Client: The target is a DUF1249 domain-containing protein from a Gammaproteobacteria bacterium.

Target sequence: MDLYEANYINMRLLLPALDQLQGDCVSRVNGCLDLHIRVIEKSPYTSTLNLTYVFTDGNRGQYEPDLYVRVYHDARQAEVVSGLLHGQRHVKRCSRSLEGSWKLNRFLYKWLRYCLRRGHKVHATTH

Starting nanobody, numbered sequentially: EVQLVESGGGVVQPGGSLRLSCVASRISIRDYNMAWYRQTPGNQRDWLATITSDGLTFYADSVKGRFTVSRDNAKNTVYLQMNSLRPEDTALYYCRDRGYGYWGQGTLVTVSS

This is the structural model for those sequences.
């Protein structure tokens, strides 16, 4: 199973009702950072989502990591199309080169695995 | 501390155009994703557009095809070009850095005939 197929599977495990999700969602697990998800764009064959933690300090919030993930439903693959990793506040973000794209997608894989192990999941809740 | 200052708002007729600017200080926007939001009274701020640090753009469905976000890292400025404006676009418009999470003060756009 390649990295992009694994990321697709993990995205579907995190967001089992992805097809019905709209707008902003948050997954909360006791003892973990809140995982914030925003549905950016949906088409018949793709979905684009923003995934981030948000660190609040008064009236401000820092988004870290701040990843835009595209899910290709027809290909059963997911990839990070843009991302900012800020492990030391000023870590240079990865480029869009093949090398940079690999690093971001490797990070997404580990991050999703961590989130799933900690019990993160977003269901579609009708309101 | 980080400061974002929006400008370019005003009164315009339906179908008209405006260009908003957001000038940042004490942050280099080149390293961060920047986003535009708008707010009407009594409602939460609605996300409109994001431009990533590496130049990709994303838009809410309500503005896609009419609004264009851009950045000029040398001027430390983010722009929102708004075309084909409609009365429902009337709102207070904010930019936001997604690194430190600061908001600007907003600039008012009014679309009325």
């Amino acid at each position: 199973m390649d990295l992009y197929e694994a990321n697709y599977i993990n995205m579907r495990l995190l967001l089992p009702a992805l097809d019905q999700l709209q707008g902003d969602c948050v997954s909360r697990v006791n003892g973990c950072l809140d995982l914030h998800i925003r549905v950016i764009e949906k088409s018949p064959y793709t979905s684009t989502l923003n995934l981030t933690y948000v660190f609040t300090d008064g009236n401000r919030g820092q988004y870290e990591p701040d990843l835009y993930v595209r899910v290709y439903h027809d290909a059963r693959q997911a990839e990070v199309v843009s991302g900012l990793l800020h492990g030391q506040r000023h870590v240079k973000r990865c480029s869009r080169s093949l090398e940079g794209s690999w690093k971001l997608n490797r990070f997404l894989y580990k991050w999703l695995r961590y989130c799933l192990r900690r019990g993160h999941k977003v269901h579609a809740t009708t309101h | 501390e980080v400061q974002l200052v929006e400008s370019g708002g005003g009164v315009v007729q339906p179908g008209g155009s405006l260009r908003l600017s957001c000038v940042a200080s004490r942050i280099s926007i080149r390293d961060y994703n920047m986003a535009w939001y708008r707010q009407t009274p009594g409602n939460q701020r609605d996300w409109l557009a994001t431009i990533t640090s590496d130049g990709l753009t994303f838009y809410a469905d309500s503005v896609k095809g009419r609004f264009t976000v851009s950045r000029d890292n040398a001027k430390n400025t983010v722009y929102l070009q708004m075309n084909s404006l409609r009365p429902e676009d009337t709102a207070l418009y904010y930019c936001r850095d997604r690194g430190y999470g600061y908001w600007g003060q907003g600039t008012l756009v009014t679309v009325s005939s």

Consultant: Everything I say about structures and binding comes from computational predictions, not measurements.

Client: How would you describe the impact of changing the binder's serine 53 to tryptophan, in CDR2?

Consultant: Strongly positive, the predictions say. Serine rests against the target's Arg93, whereas tryptophan lies on its Leu84 and hydrogen-bonds to its Gly83 backbone. The large ring probably helps by offering both a greasy face and a hydrogen-bond donor. This becomes the best design so far.

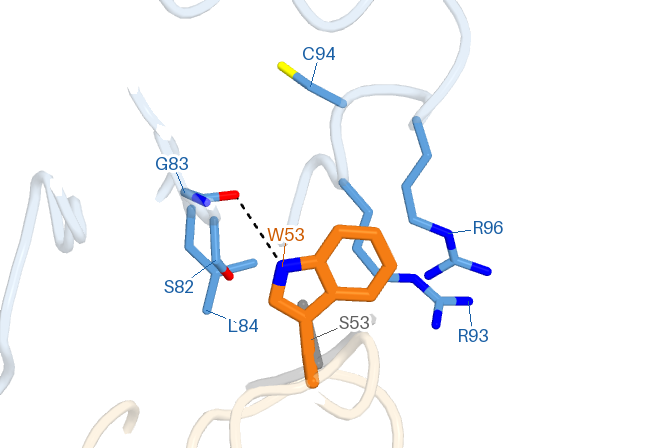
Serine 53 to tryptophan near the target's Gly83, Leu84 and Arg93, with the old side chain gray, the new one orange and target residues blue. In every panel, a dashed line is a polar contact in that particular model; the discussion ignores those that don't recur across predictions.

Client: Does aspartate 54 to asparagine, next door, reduce the binder's hold?

Consultant: Yes, the predicted hold drops sharply. Aspartate hydrogen-bonds to the target's Ser82 and sits against its Arg96; with asparagine, no reliable binding arrangement emerges. The shapes are similar, so the negative charge may be what matters. Aspartate stays.

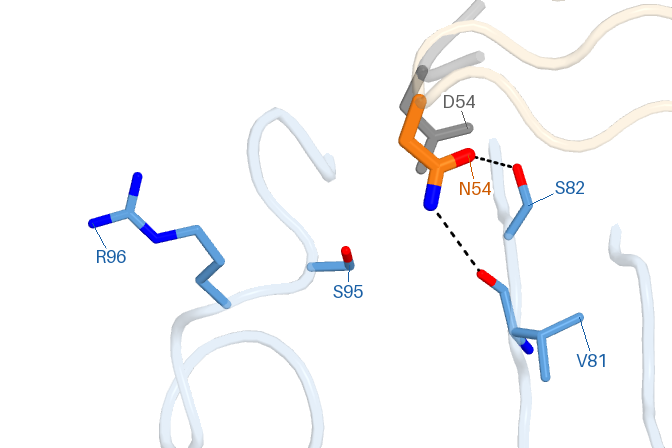
Aspartate 54 to asparagine, with the target's Ser82 and Arg96.

Client: Would glycine 101 to glutamate, in CDR3, help or hurt?

Consultant: Hurt, by prediction. Glycine grazes the target's Gly61, while glutamate pairs backbones with its Asn59. The binder's Asp97 gains a salt bridge to target Arg60, but its Arg96 loses target Tyr63 and its Trp47 loses target Arg38. Those losses may outweigh the gains, and glycine remains.

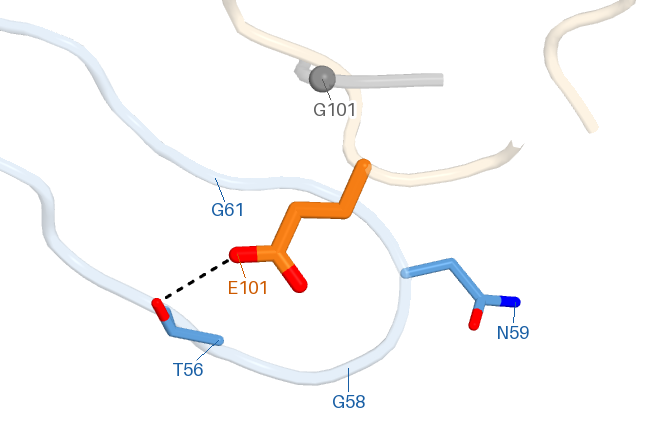
Glycine 101 to glutamate by the target's Asn59 and Gly61, with the old binder overlaid on the new pose.

Client: Claim: threonine 52 to valine, in CDR2, beats the best design so far. Agree or disagree?

Consultant: Disagree; it is predicted to bind far worse. Threonine nestles against the target's Tyr68 and Ser82, and the valine variant finds no convincing placement. Valine swaps a hydroxyl for a methyl, suggesting that this spot needs the polar group. We keep threonine.

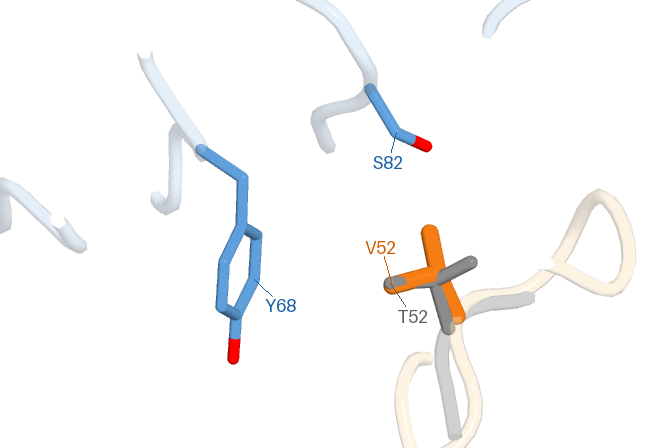
Threonine 52 to valine, with the target's Tyr68 and Ser82.

Client: What's the verdict on leucine 56 to phenylalanine, in the same loop?

Consultant: Neutral, with predicted binding about unchanged. Leucine touches the target's Val81, and phenylalanine also reaches its Ser82 and Arg96. The extra contact brings no evident benefit, so leucine stays.

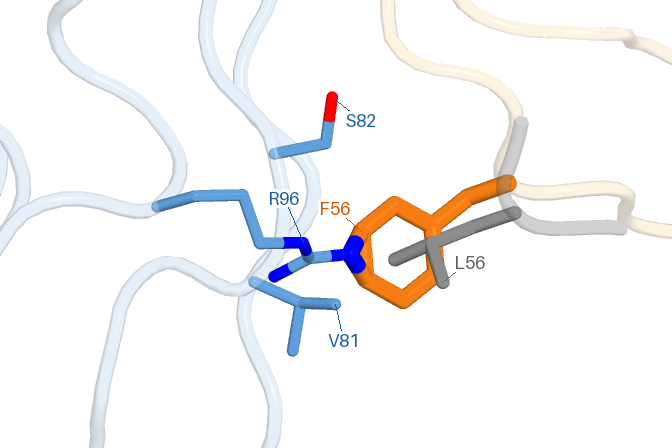
Leucine 56 to phenylalanine, with the target's Val81, Ser82 and Arg96.

Client: How would you describe the impact of aspartate 54 to tyrosine?

Consultant: Very negative, most likely. Aspartate's contacts with the target's Ser82 and Arg96 give way to no dependable model of the complex. Tyrosine and asparagine differ greatly in size but both lack the charge, which again points to a need for the carboxylate. Aspartate is retained.

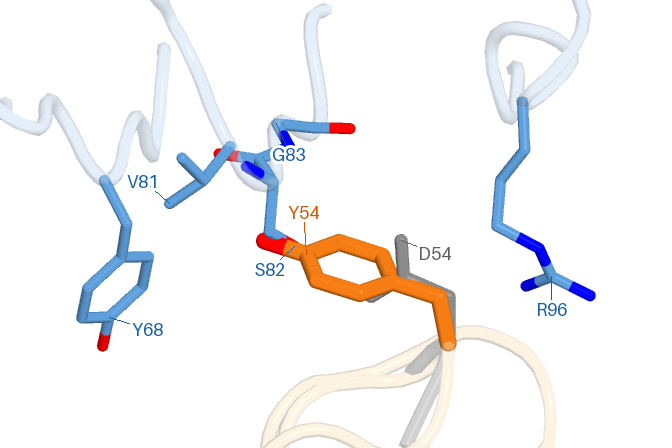
Aspartate 54 to tyrosine, overlaid on the earlier pose near the target's Ser82 and Arg96.

Client: Does phenylalanine 58 to aspartate, in CDR2, loosen the hold?

Consultant: Yes, the modelled hold is greatly reduced. The ring covers the target's Ile40, Thr48 and Tyr68, and with aspartate the binder has no trustworthy placement. A charge probably sits badly on this largely nonpolar patch. The edit is dropped.

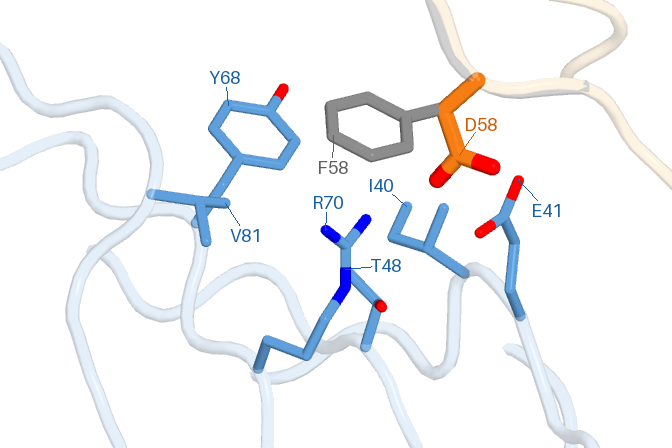
Phenylalanine 58 to aspartate, overlaid on the earlier pose near the target's Ile40, Thr48 and Tyr68.

Client: Would asparagine 33 to aspartate, tryptophan 53 to glutamine and arginine 98 to phenylalanine, one in each CDR, together help or hurt?

Consultant: Hurt, according to the prediction. The binder's Asn33 and Arg98 give up the target's Asp66, and its Trp53 gives up Gly83 and Leu84 there. It docks differently, with the new side chains meeting target residues including Gly31, Leu33, Tyr114 and Arg118. No single edit can be blamed from this round, and none is kept.

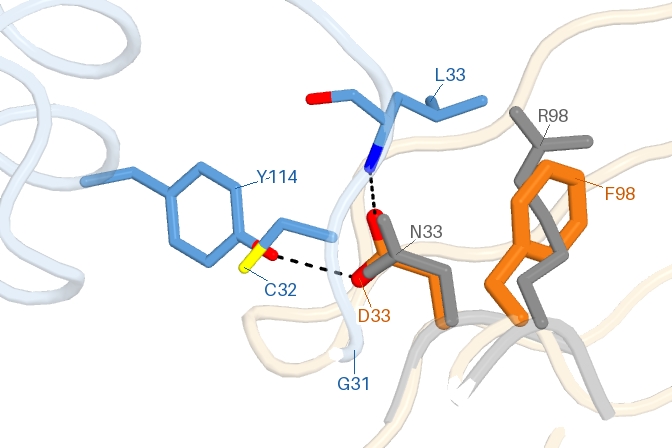
Arginine 98 to phenylalanine and asparagine 33 to aspartate by the target's Gly31, Leu33 and Tyr114, with the old binder overlaid on the new pose.

Client: Claim: threonine 50 to glutamine, in CDR2, makes a better binder. Agree?

Consultant: Disagree; computed binding is worse. Threonine only brushes the target's Tyr68, while glutamine presses against it and adds a hydrogen bond. However, the binder's framework residues Trp47 and Lys64 lose target Ile40 and Glu41, respectively. The longer side chain may nudge that edge away. Threonine remains.

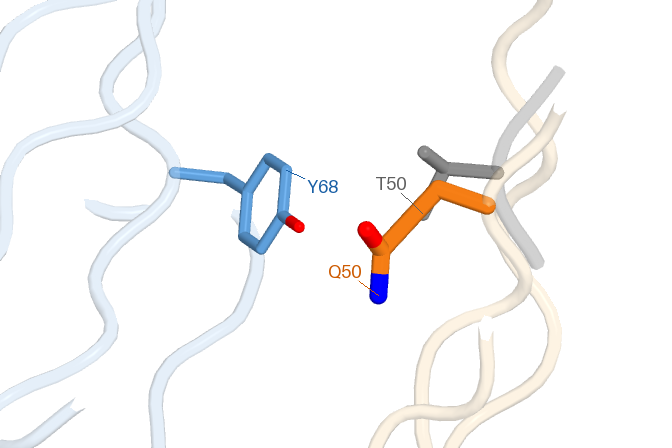
Threonine 50 to glutamine, with the target's Tyr68.

Client: What's the verdict on arginine 98 to glutamate, in CDR3?

Consultant: Unfavourable, with weaker predicted binding. Although it lies near the target's positive Arg38, arginine forms a salt bridge with target Asp66, hydrogen-bonds to Asn50 and Tyr68, and meets Tyr63 through backbone and side chain. Glutamate merely skims Asp66, which shares its charge. Losing that network is the likely cost, so arginine stays.

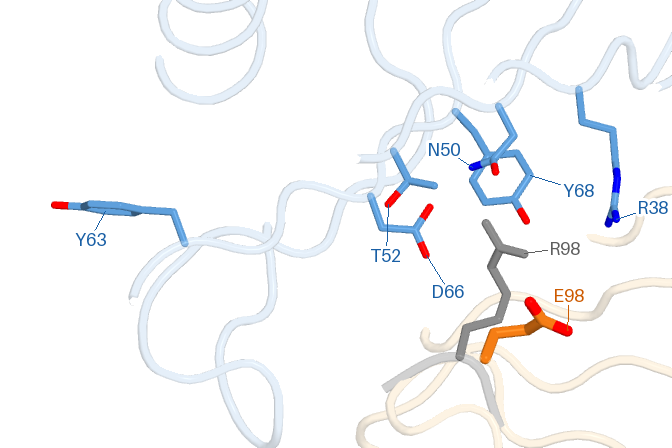
Arginine 98 to glutamate, with the target's Arg38, Asn50, Tyr63, Asp66 and Tyr68.

Client: How would you describe the impact of arginine 96 to tyrosine, also in CDR3?

Consultant: Positive, most likely. Both side chains lie against the target's Tyr63, but the hydrogen bond moves from that residue to the target's Gly61 backbone. An uncharged ring may suit this aromatic neighbour better, even though binder Lys64 loses its salt bridge to target Glu41. This is now the best design so far.

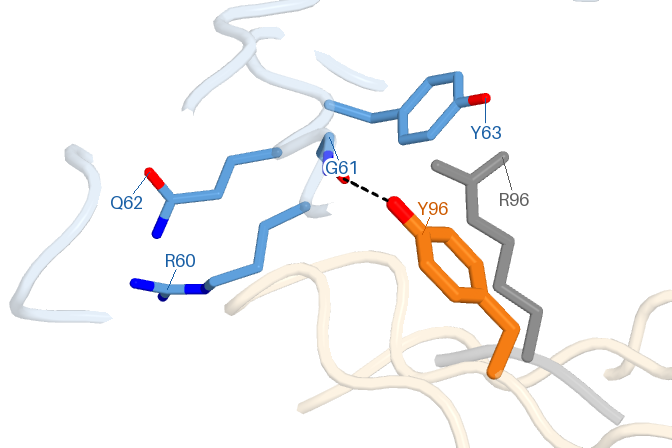
Arginine 96 to tyrosine, with the target's Gly61 and Tyr63.

Client: Do isoleucine 29 to valine and tyrosine 32 to glutamine in CDR1, plus phenylalanine 58 to glycine, reduce the hold?

Consultant: No, the predicted hold becomes firmer. Position 29 has no lasting contact either way, position 32 releases the target's Val91, and glycine leaves the ring's patch nearly untouched. Meanwhile, binder Thr50 and Leu56 settle onto target Tyr68, and binder Tyr59 pairs backbones with target Ile40. Removing the ring may let the strand approach, without the charge that aspartate brings, but the credit cannot be divided. All three edits carry forward.

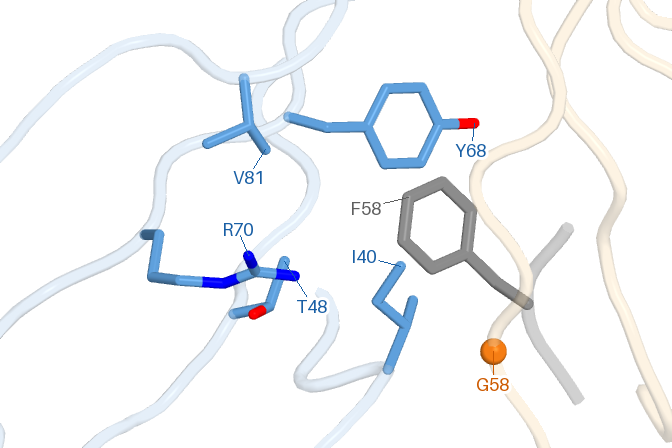
Phenylalanine 58 to glycine, with the target's Ile40, Thr48 and Tyr68.

Client: Would arginine 98 to phenylalanine, on its own, help or hurt?

Consultant: Hurt badly, the modelling suggests. No credible complex appears. Phenylalanine can supply neither the salt bridge to the target's Asp66 nor the hydrogen bonds to its Asn50 and Tyr68, which plausibly explains the drop. Arginine is kept.

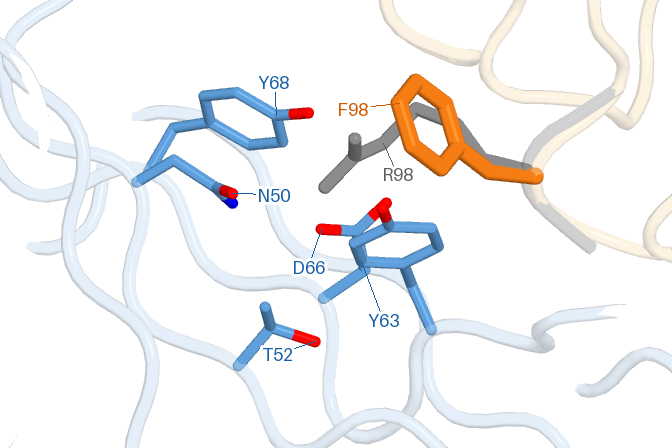
Arginine 98 to phenylalanine, overlaid on the earlier pose near the target's Asn50, Asp66 and Tyr68.

Client: Claim: arginine 98 to glycine improves on the best design so far. Agree?

Consultant: Disagree; it is expected to bind worse. Glycine makes only glancing contact with the target's Asp66, Gly83 and Leu84. The binder shifts, and its Asn33 trades target Asp66 for Tyr68 and Ser82. Acidic, aromatic and minimal replacements all fall short, suggesting that arginine's polar network anchors the pose. It stays.

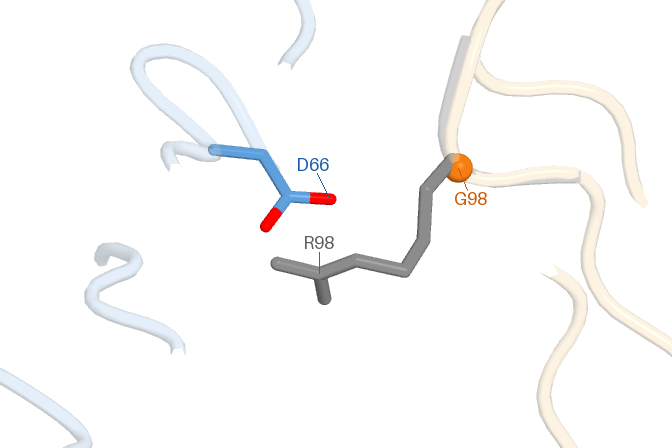
Arginine 98 to glycine by the target's Asp66, with the old binder overlaid on the new pose.

Client: What's the verdict on tryptophan 53 to serine?

Consultant: Unfavourable, with weaker computed binding. Tryptophan here bonds to the target's Gly83 backbone and spans its Leu84 and Arg93, while serine scarcely reaches Leu84. The ring appears to matter in this altered binder too, so we keep it.

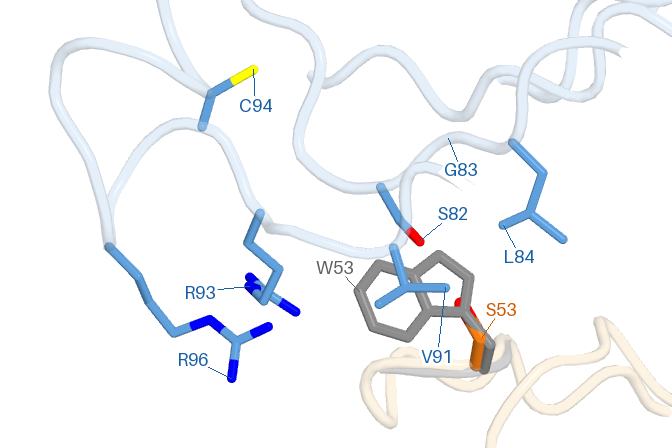
Tryptophan 53 to serine, with the target's Gly83, Leu84 and Arg93.

Client: How would you describe the impact of tyrosine 100 to glutamate, in CDR3?

Consultant: Negligible, most likely. Either residue hydrogen-bonds to the target's Arg60 through its own backbone, which may be why the side chain makes little difference. Tyrosine remains.

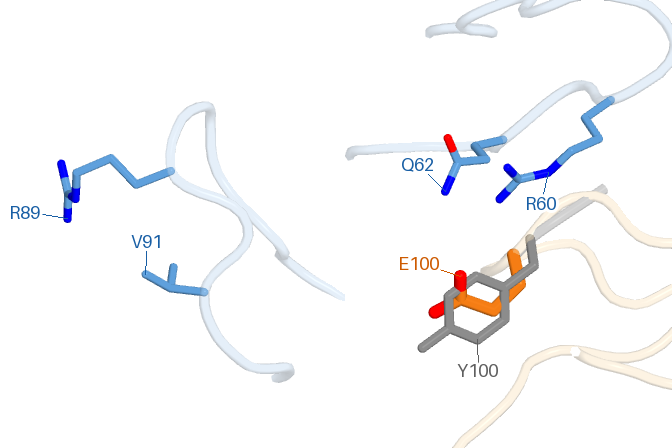
Tyrosine 100 to glutamate, with the target's Arg60.

Client: Which design comes out best overall?

Consultant: The one from round twelve, combining Val29, Gln32, Trp53, Gly58 and Tyr96. It is predicted to bind far better than the starting nanobody, with a confidently modelled interface.

Final sequence: EVQLVESGGGVVQPGGSLRLSCVASRISVRDQNMAWYRQTPGNQRDWLATITWDGLTGYADSVKGRFTVSRDNAKNTVYLQMNSLRPEDTALYYCYDRGYGYWGQGTLVTVSS

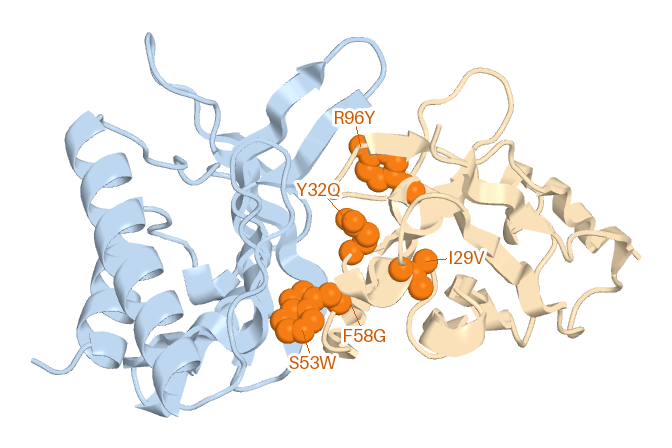
The whole final complex, with the target pale blue, the binder pale orange and side chains that differ from the start as orange spheres.

Client: So what does this target want from a binder?

Consultant: The predictions favor an interface carried mainly by CDR2 and CDR3. In CDR2, they favor threonine's hydroxyl at 52 and a carboxylate at 54, both by the target's Ser82, and tryptophan at 53 over its Gly83 and Leu84. In CDR3, they favor arginine at 98, reaching the target's Asp66, Asn50 and Tyr68, and tyrosine at 96 against its Tyr63. Glycine suits position 58, at least alongside the two CDR1 edits, while 56 and 100 each tolerate the one alternative tried.

They argue against removing the hydroxyl at 52 or the charge at 54 or 98, shrinking 53, putting an acid at 58 or 101, and lengthening 50 to glutamine. A new contact can cost others, so judge each edit by the whole interface.